# Mutations in a nanobody against a Sedimentibacter cupin domain-containing protein

The target is a cupin domain-containing protein from Sedimentibacter.

Target sequence: MNYRNTESSIVFNDNQFTKKIVFEDENVLSFVLNFKPGQSLPNHQHENSDLIFIVIQGKGEVQVGEEVQKIQKGSAVLAKGKESFGIPSVEEDLSIFVTLTPKPNNTKFAQEIG

Starting nanobody (VHH) sequence, numbered sequentially like the target: QVQLQESGGGLVQPGGSLRLSCAASGFTLRNYPNYWVRQAPEKGLEWVSTITPRRGKTYYKDSVKGRFTVSRDNAKNTLYLQMNSLKPEDAAQYYCAKPNDNFDLDDPSLESLIYRGQGTQVTVSS

Modelled complex:
């Protein structure tokens, strides 16, 4: 059984958002992203991977393509591989559990941050 | 080519007001989040406010909430920051910014994640 408690991946840094890897194999890359207000993630694509996330805690906004949506605990978002995804704004300490399938070819997406 | 040109800074007394402007060229402001950030002497870059793409929801650092207002004129492709009730701690070089198109996930600092102009100086005399 591959088990993780995502609570251990909720870690904030005053200077930058964090990324904590949860699951990584050929077909799946899962991680938690954590943001304080004033931190952001610019829009970018995972060309050959679909991105699904759920908000664990906090509030902010997501951008997919040109569309912007408020998100909060329980919000779920799907961004297909051709759609850009970003977090333009964070209102309250935001933690999201993200899954990419398949795992992207760009190895930078599998690197921990913070 | 992307350019951001800040203006409207100056010297003001505590409690005074200033309106900063940011003329953008080479991209359409409303398609991106836009930011105001500031840097005081010997300090790091500090986030001040965000206006989101399209309909433009606004967010503020707690210490400026209620005193500062960010707005966007889409016809002029220009971002504004109205600063009221200015305090000595607001003195800084102010920059408008957009997301860095060439950001590097290996350096997720605020300075690396944004593209900013040359800035405009705000000085608050005590």

All structures and binding outcomes described here are predicted, and none has been measured.

## 1. Phe103 to Ser

The Phe103 to Ser variant is predicted to bind the target worse than the starting design, which serves as the reference until a variant improves on it. In CDR3 of the binder, Phe103 lies against target Leu41, Pro42 and His44. With serine, the binder cannot be placed reliably. A small hydroxyl side chain presumably cannot cover the surface that the aromatic ring buries, and Phe103 is kept.

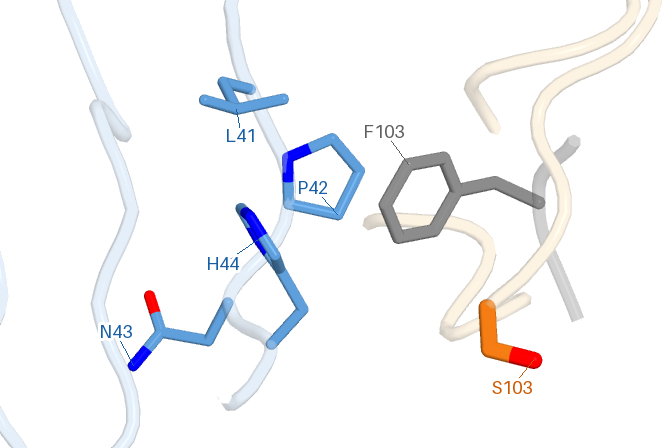
Phe103 to Ser, overlaid on the reference pose, with the old side chain in gray, the new in orange, and target Leu41, Pro42, Asn43 and His44 in blue. The close-ups each come from a single predicted structure, whose polar contacts are dashed; some don't hold up in repeat predictions, and the text doesn't count them.

## 2. Leu113 to Thr

If the binder is given Leu113 to Thr, it is expected to bind the target better. This CDR3 leucine rests on target Phe17 and Pro42, whereas threonine only grazes them. Lighter contact does not itself explain a gain, although a compact side chain may let the surrounding loop settle more comfortably. Thr113 is carried into the new reference.

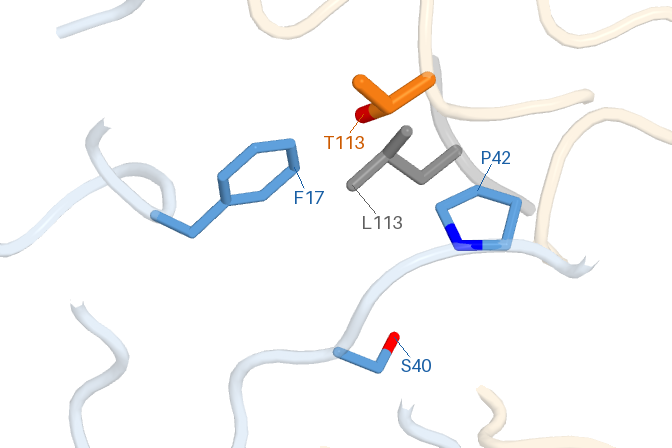
Leu113 to Thr, with target Phe17, Ser40 and Pro42.

## 3. Leu105 to His

Compared with the reference, the binder carrying Leu105 to His shows a predicted loss of affinity. Leu105, in CDR3, sits against target Lys108, Phe109 and Ile113. Histidine still meets Lys108 and Phe109 and adds a hydrogen bond to the Lys108 backbone, but gives up Ile113. The polar bond apparently does not repay the loss of leucine's hydrophobic fit, so Leu105 stays.

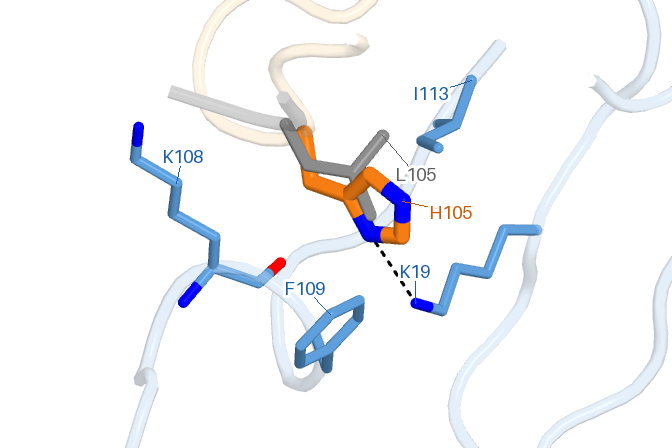
Leu105 to His, with target Lys19, Lys108, Phe109 and Ile113.

## 4. Tyr59 to Pro

With Tyr59 to Pro, the binder is modelled as holding the target more loosely. The CDR2 tyrosine covers target Pro37 and Gly38 and hydrogen-bonds to the Val90 backbone, while proline merely brushes target Ser89.

The binder also shifts. Its Pro33 and Tyr35 engage target Pro88, and its Trp47 meets target Pro37, but the hydrogen bonds from the Trp47 backbone to target Asn15 and from Thr50 to the target Gly38 backbone disappear. The tyrosine probably helps to set the binding orientation, and it is retained.

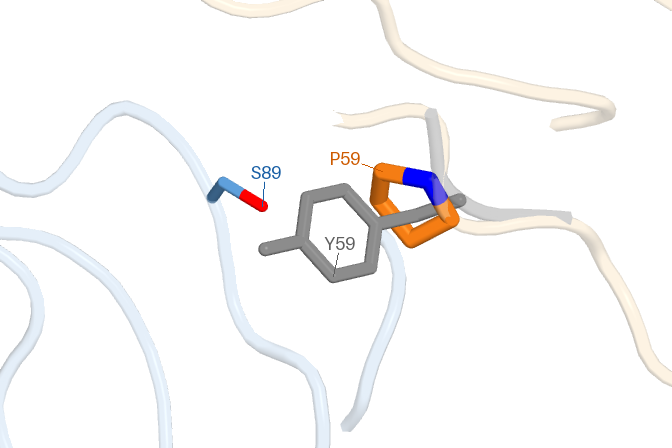
Tyr59 to Pro, with the reference binder overlaid on the new pose and target Ser89 drawn.

## 5. Pro53 to Gly

The mutation considered here is Pro53 to Gly, and predicted binding worsens. Pro53, in CDR2, presses against target Pro88, whereas glycine makes no consistent contact. Removing the ring takes away nonpolar surface and frees the loop backbone, and either effect could account for the decline. The reference is unchanged.

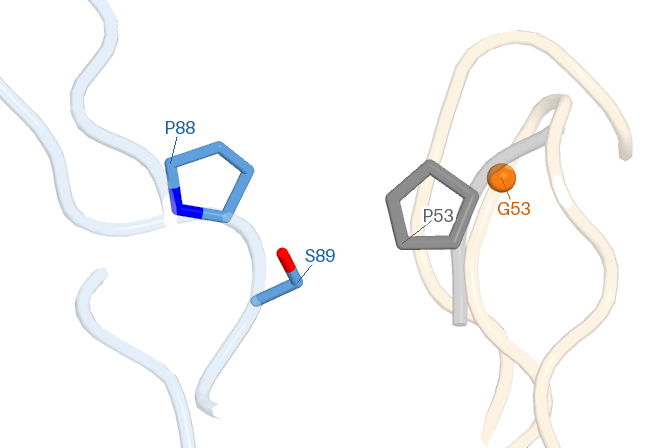
Pro53 to Gly, with target Pro88 and Ser89.

## 6. Phe103 to Ile

The Phe103 to Ile variant is predicted to bind the target far worse. The ring that lies across target Leu41, Pro42 and His44 is removed, and no dependable binding arrangement emerges. Since isoleucine and serine both fall short, hydrophobicity alone seems insufficient, and this patch probably needs a broad, flat side chain. Phe103 remains.

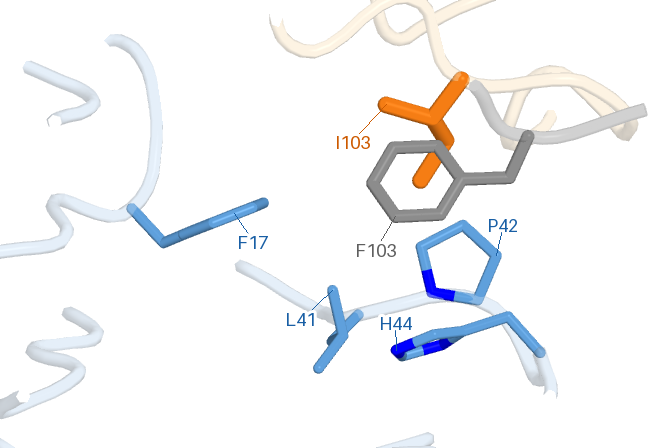
Phe103 to Ile, with target Phe17, Leu41, Pro42 and His44.

## 7. Thr113 to Arg

Given Thr113 to Arg, the binder is expected to bind the target much worse. Threonine makes light contact with target Phe17 and Pro42, and with arginine the binder's position becomes uncertain. A long, charged side chain is plausibly hard to fit beside these nonpolar rings, in line with the preference for threonine over the larger leucine. Thr113 is kept.

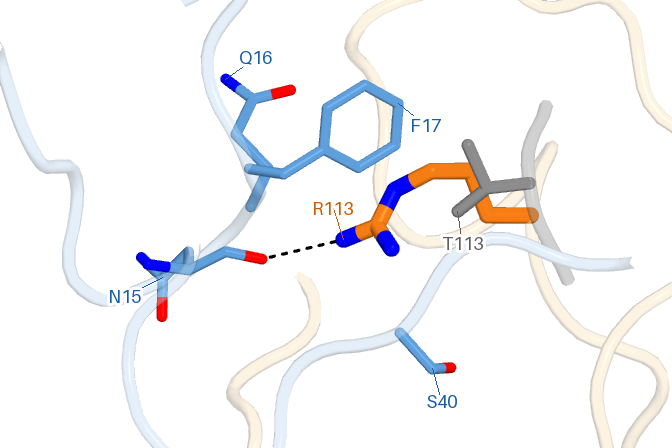
Thr113 to Arg, with target Asn15, Gln16, Phe17 and Ser40.

## 8. Pro33 to Tyr

Relative to the reference, the binder carrying Pro33 to Tyr shows a loss of computed affinity. Pro33, in CDR1, only skims target Ser40 and Pro88. Tyrosine reaches further, hydrogen-bonding to target Glu61 and lying against Glu61, Pro88 and Ser89, but the binder moves.

Binder Tyr35 trades its hydrogen bond to target Ser40 for one to the Pro88 backbone, and binder Trp47 and Thr50 lose their bonds to target Asn15 and Gly38. Binder Lys57 also approaches the like-charged target Lys70. These costs appear to outweigh the local gain, and Pro33 stays.

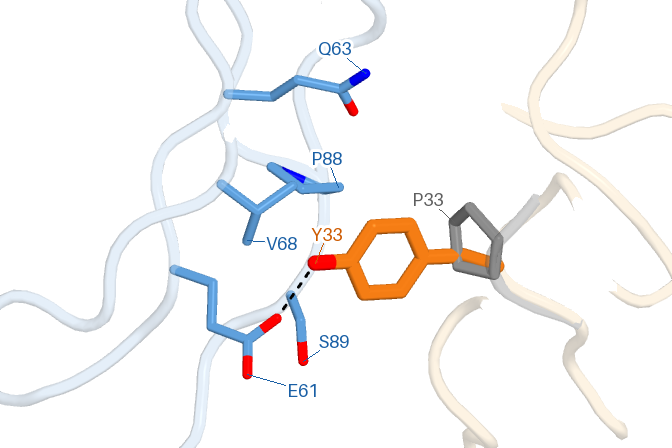
Pro33 to Tyr, with the reference binder overlaid on the new pose and target Glu61, Gln63, Val68, Pro88 and Ser89 drawn.

## 9. Pro33 to Gln

With Pro33 to Gln, the binder is modelled as holding the target far more loosely. Proline's faint contacts with target Ser40 and Pro88 give way to a complex too uncertain to interpret. Together with the tyrosine result, this suggests that proline matters more for its compactness or its restraint of CDR1 than for what it touches. The mutation is not adopted.

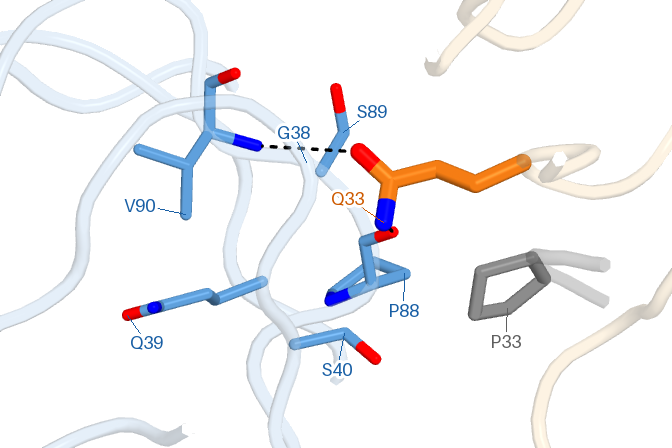
Pro33 to Gln, with target Gly38, Gln39, Ser40, Pro88, Ser89 and Val90.

## 10. Asn100 to Trp

The mutation here is Asn100 to Trp, and predicted binding worsens sharply. Asn100, in CDR3, has only marginal contact with target Pro42, and the tryptophan variant has no reliable placement. So slight a contact does not explain so large a loss, though the bulky indole may disturb the shape of the loop. Asn100 is retained.

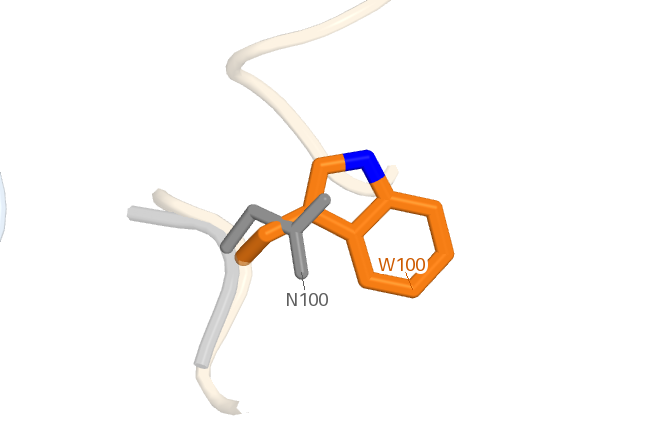
Asn100 to Trp, with no target residue near enough to be drawn.

## 11. Asn100 to Tyr

The Asn100 to Tyr variant is predicted to bind the target far worse. Asparagine's glancing contact with target Pro42 again gives way to an uncertain complex. Tyrosine can form hydrogen bonds, but its polar group lies at the far end of a large ring. A reasonable inference is that CDR3 cannot accommodate aromatic bulk here in its binding conformation. The reference stands.

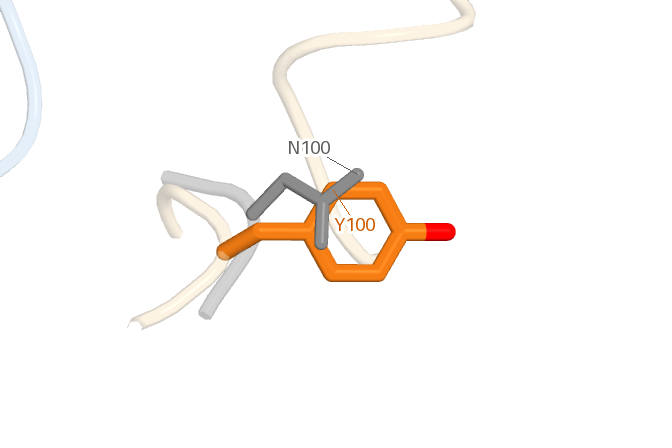
Asn100 to Tyr, with no target residue close enough to appear.

## 12. Asp104 to Ser

If the binder receives Asp104 to Ser, it is expected to bind the target better. The CDR3 aspartate forms a salt bridge with target Lys108, whereas serine just brushes target Phe109. Contacts appear elsewhere, however: the binder's Leu45 backbone hydrogen-bonds to target Asn15, its Leu105 reaches target Phe17, and its Asp106 hydrogen-bonds to target Asn106.

Surface salt bridges often contribute little because water competes for both charges, and releasing this one may let the loop seat better. Ser104 joins Thr113 in the reference.

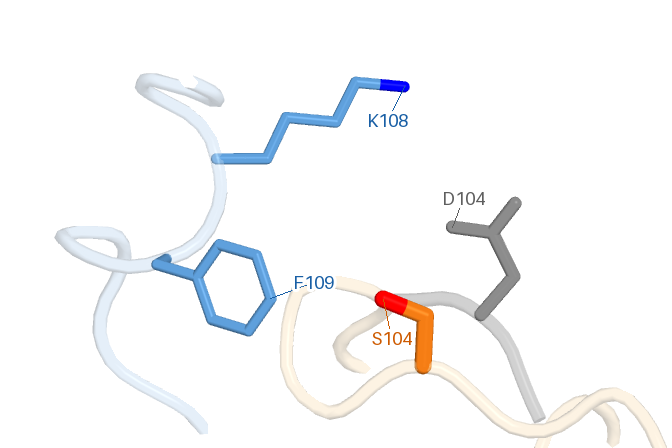
Asp104 to Ser, with target Lys108 and Phe109.

## 13. Thr50 to Arg

Against the reference, the binder carrying Thr50 to Arg shows a large predicted loss of affinity. Thr50, in CDR2, fits against target Gly38 and hydrogen-bonds to its backbone. The arginine variant yields no trustworthy arrangement. Glycine allows a very close approach to the target backbone, which likely suits a short hydroxyl side chain and leaves no room for arginine. Thr50 stays.

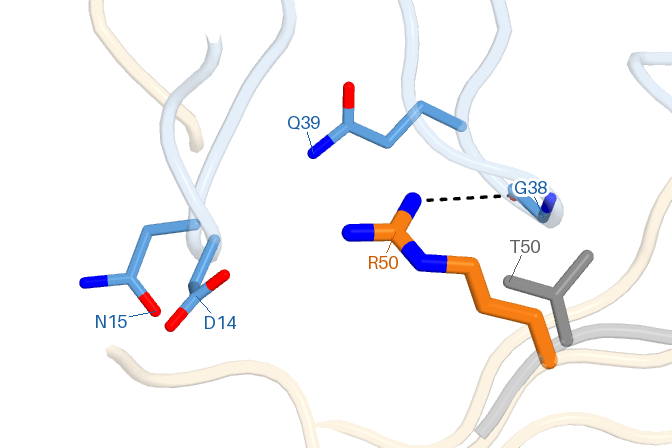
Thr50 to Arg, with target Asp14, Asn15, Gly38 and Gln39.

## 14. Asp106 to Pro

With Asp106 to Pro, the binder is modelled as holding the target much more loosely. Asp106, in CDR3, hydrogen-bonds to target Asn106 and leans on target Lys108 and Phe109. With proline, the binder cannot be positioned with confidence. Proline lacks both a hydrogen-bonding side chain and a negative charge to complement the lysine, and it may also bend the loop unfavorably. Asp106 is kept.

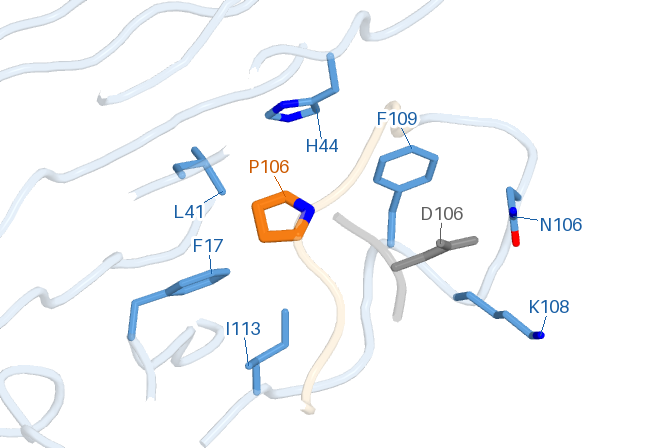
Asp106 to Pro, overlaid on the reference pose, with target Phe17, Leu41, His44, Asn106, Lys108, Phe109 and Ile113.

## 15. Pro108 to Val

The mutation examined here is Pro108 to Val, and predicted binding improves. In the reference, this CDR3 proline engages target Gln16 through a backbone hydrogen bond. Valine instead nestles against target Phe17 and Ile113, and binder Leu105 gains contact with target His44. The branched, nonpolar side chain and freer backbone probably improve the fit to this hydrophobic surface. Val108 is carried forward with Ser104 and Thr113.

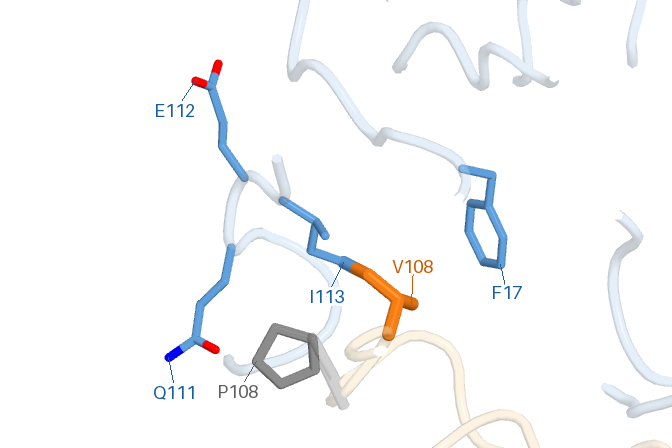
Pro108 to Val, with target Phe17, Gln111, Glu112 and Ile113.

## 16. Asp106 to Gln

The Asp106 to Gln variant is predicted to bind the target worse. Glutamine preserves the hydrogen bond to target Asn106 and the contact with target Lys108, but binder Val108 comes away from target Phe17. Like proline, glutamine removes a negative charge beside the lysine, and its extra length may also displace the loop. Asp106 remains.

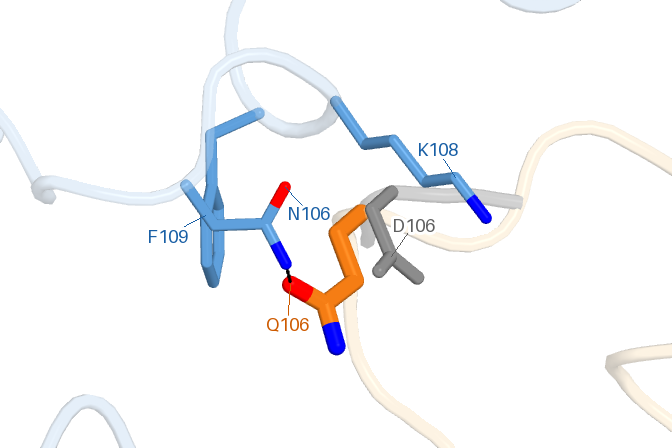
Asp106 to Gln, with target Asn106, Lys108 and Phe109.

## 17. Asn100 to Ser

Given Asn100 to Ser, the binder is expected to bind the target worse. Serine grazes target Pro42 just as asparagine does, yet binder Val108 loses its contact with target Phe17. Because smaller and larger replacements both fare poorly, asparagine may have a specific role in shaping CDR3, although its target contacts do not establish one. Asn100 stays.

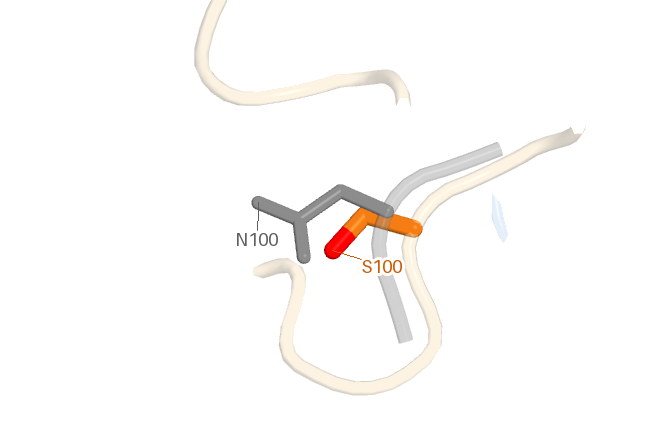
Asn100 to Ser, with no target residue within drawing distance.

## 18. Thr113 to Leu

Compared with the reference, the binder carrying Thr113 to Leu shows a large loss of computed affinity. Threonine by now sits firmly against target Phe17 and Pro42, and the restored leucine does too. The losses lie elsewhere: binder Leu105 and Val108 leave target Phe17, and the binder's Leu45 backbone no longer bonds to target Asn15. The larger residue may keep its neighbors from sharing Phe17. Thr113 is retained.

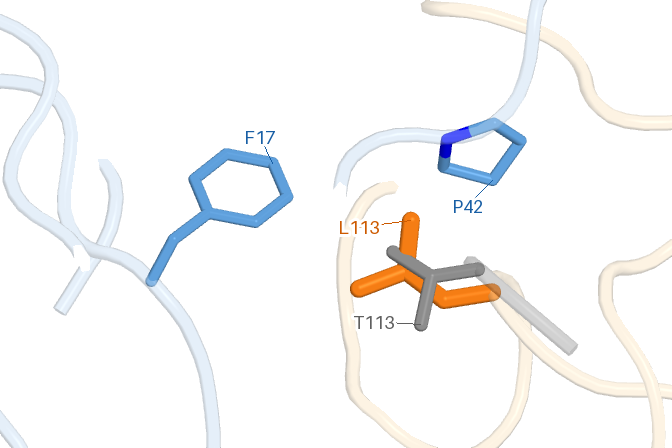
Thr113 to Leu, with target Phe17 and Pro42.

## 19. Leu110 to Ile

With Leu110 to Ile, the binder is modelled as holding the target far more loosely. Leu110, in CDR3, hydrogen-bonds through its backbone to target Gln16. Isoleucine lies against target Asn15 and Gln16 without that bond. The binder also loses the Leu45 backbone bond to target Asn15 and the Val108 contact with target Phe17. Moving the side-chain branch next to the backbone may upset the geometry that these interactions require. Leu110 is kept.

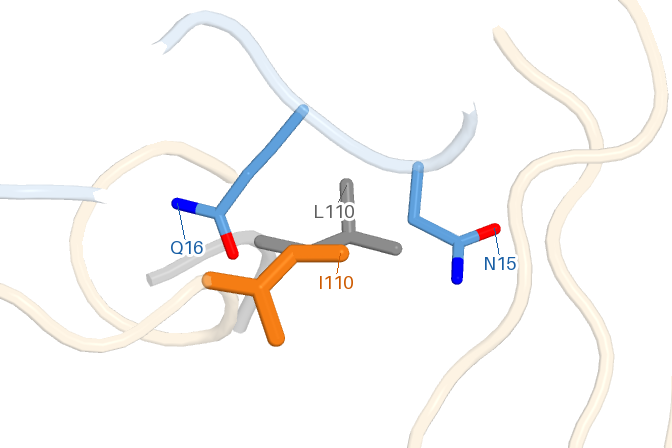
Leu110 to Ile, with target Asn15 and Gln16.

## The final design and what the target favors

The best design combines Asp104 to Ser, Pro108 to Val and Leu113 to Thr. It is predicted to bind far better than the starting nanobody, and its interface is modelled with confidence.

Final sequence: QVQLQESGGGLVQPGGSLRLSCAASGFTLRNYPNYWVRQAPEKGLEWVSTITPRRGKTYYKDSVKGRFTVSRDNAKNTLYLQMNSLKPEDAAQYYCAKPNDNFSLDDVSLESTIYRGQGTQVTVSS

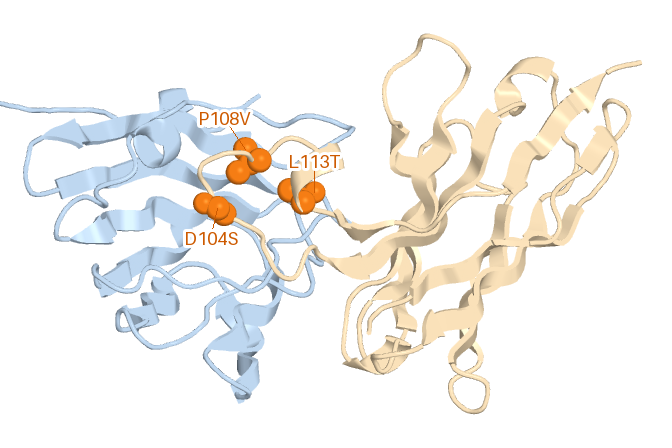
The final complex, with the target in pale blue, the binder in pale orange and the side chains that differ from the start as orange spheres.

The predictions favor a CDR3 that shares the nonpolar surface around target Phe17 and Pro42 among well-fitted side chains. Aromatic Phe103 covers target Leu41, Pro42 and His44, while aliphatic Leu105 spans target Phe17, Phe31, His44 and Phe109. Compact Val108 and Thr113 complete the cluster on Phe17. Nearby, serine is preferred to aspartate at binder position 104, a short acid suits position 106, and asparagine outperforms every replacement tried at position 100.

Outside CDR3, the models favor proline at binder positions 33 and 53, both against target Pro88, along with small, polar Thr50 and aromatic Tyr59 at target Gly38. They also favor keeping the hydrogen bonds from the backbones of binder Leu45 and Trp47 to target Asn15, and from that of Leu110 to target Gln16.

The changes predicted to weaken binding include added bulk at binder positions 33, 50, 100 and 113, loss of the ring at 53 or 103, histidine at 105, proline at 59 or 106, glutamine at 106 and isoleucine at 110. In these models, a new local contact is a poor trade when it displaces the neighboring packing and hydrogen bonds.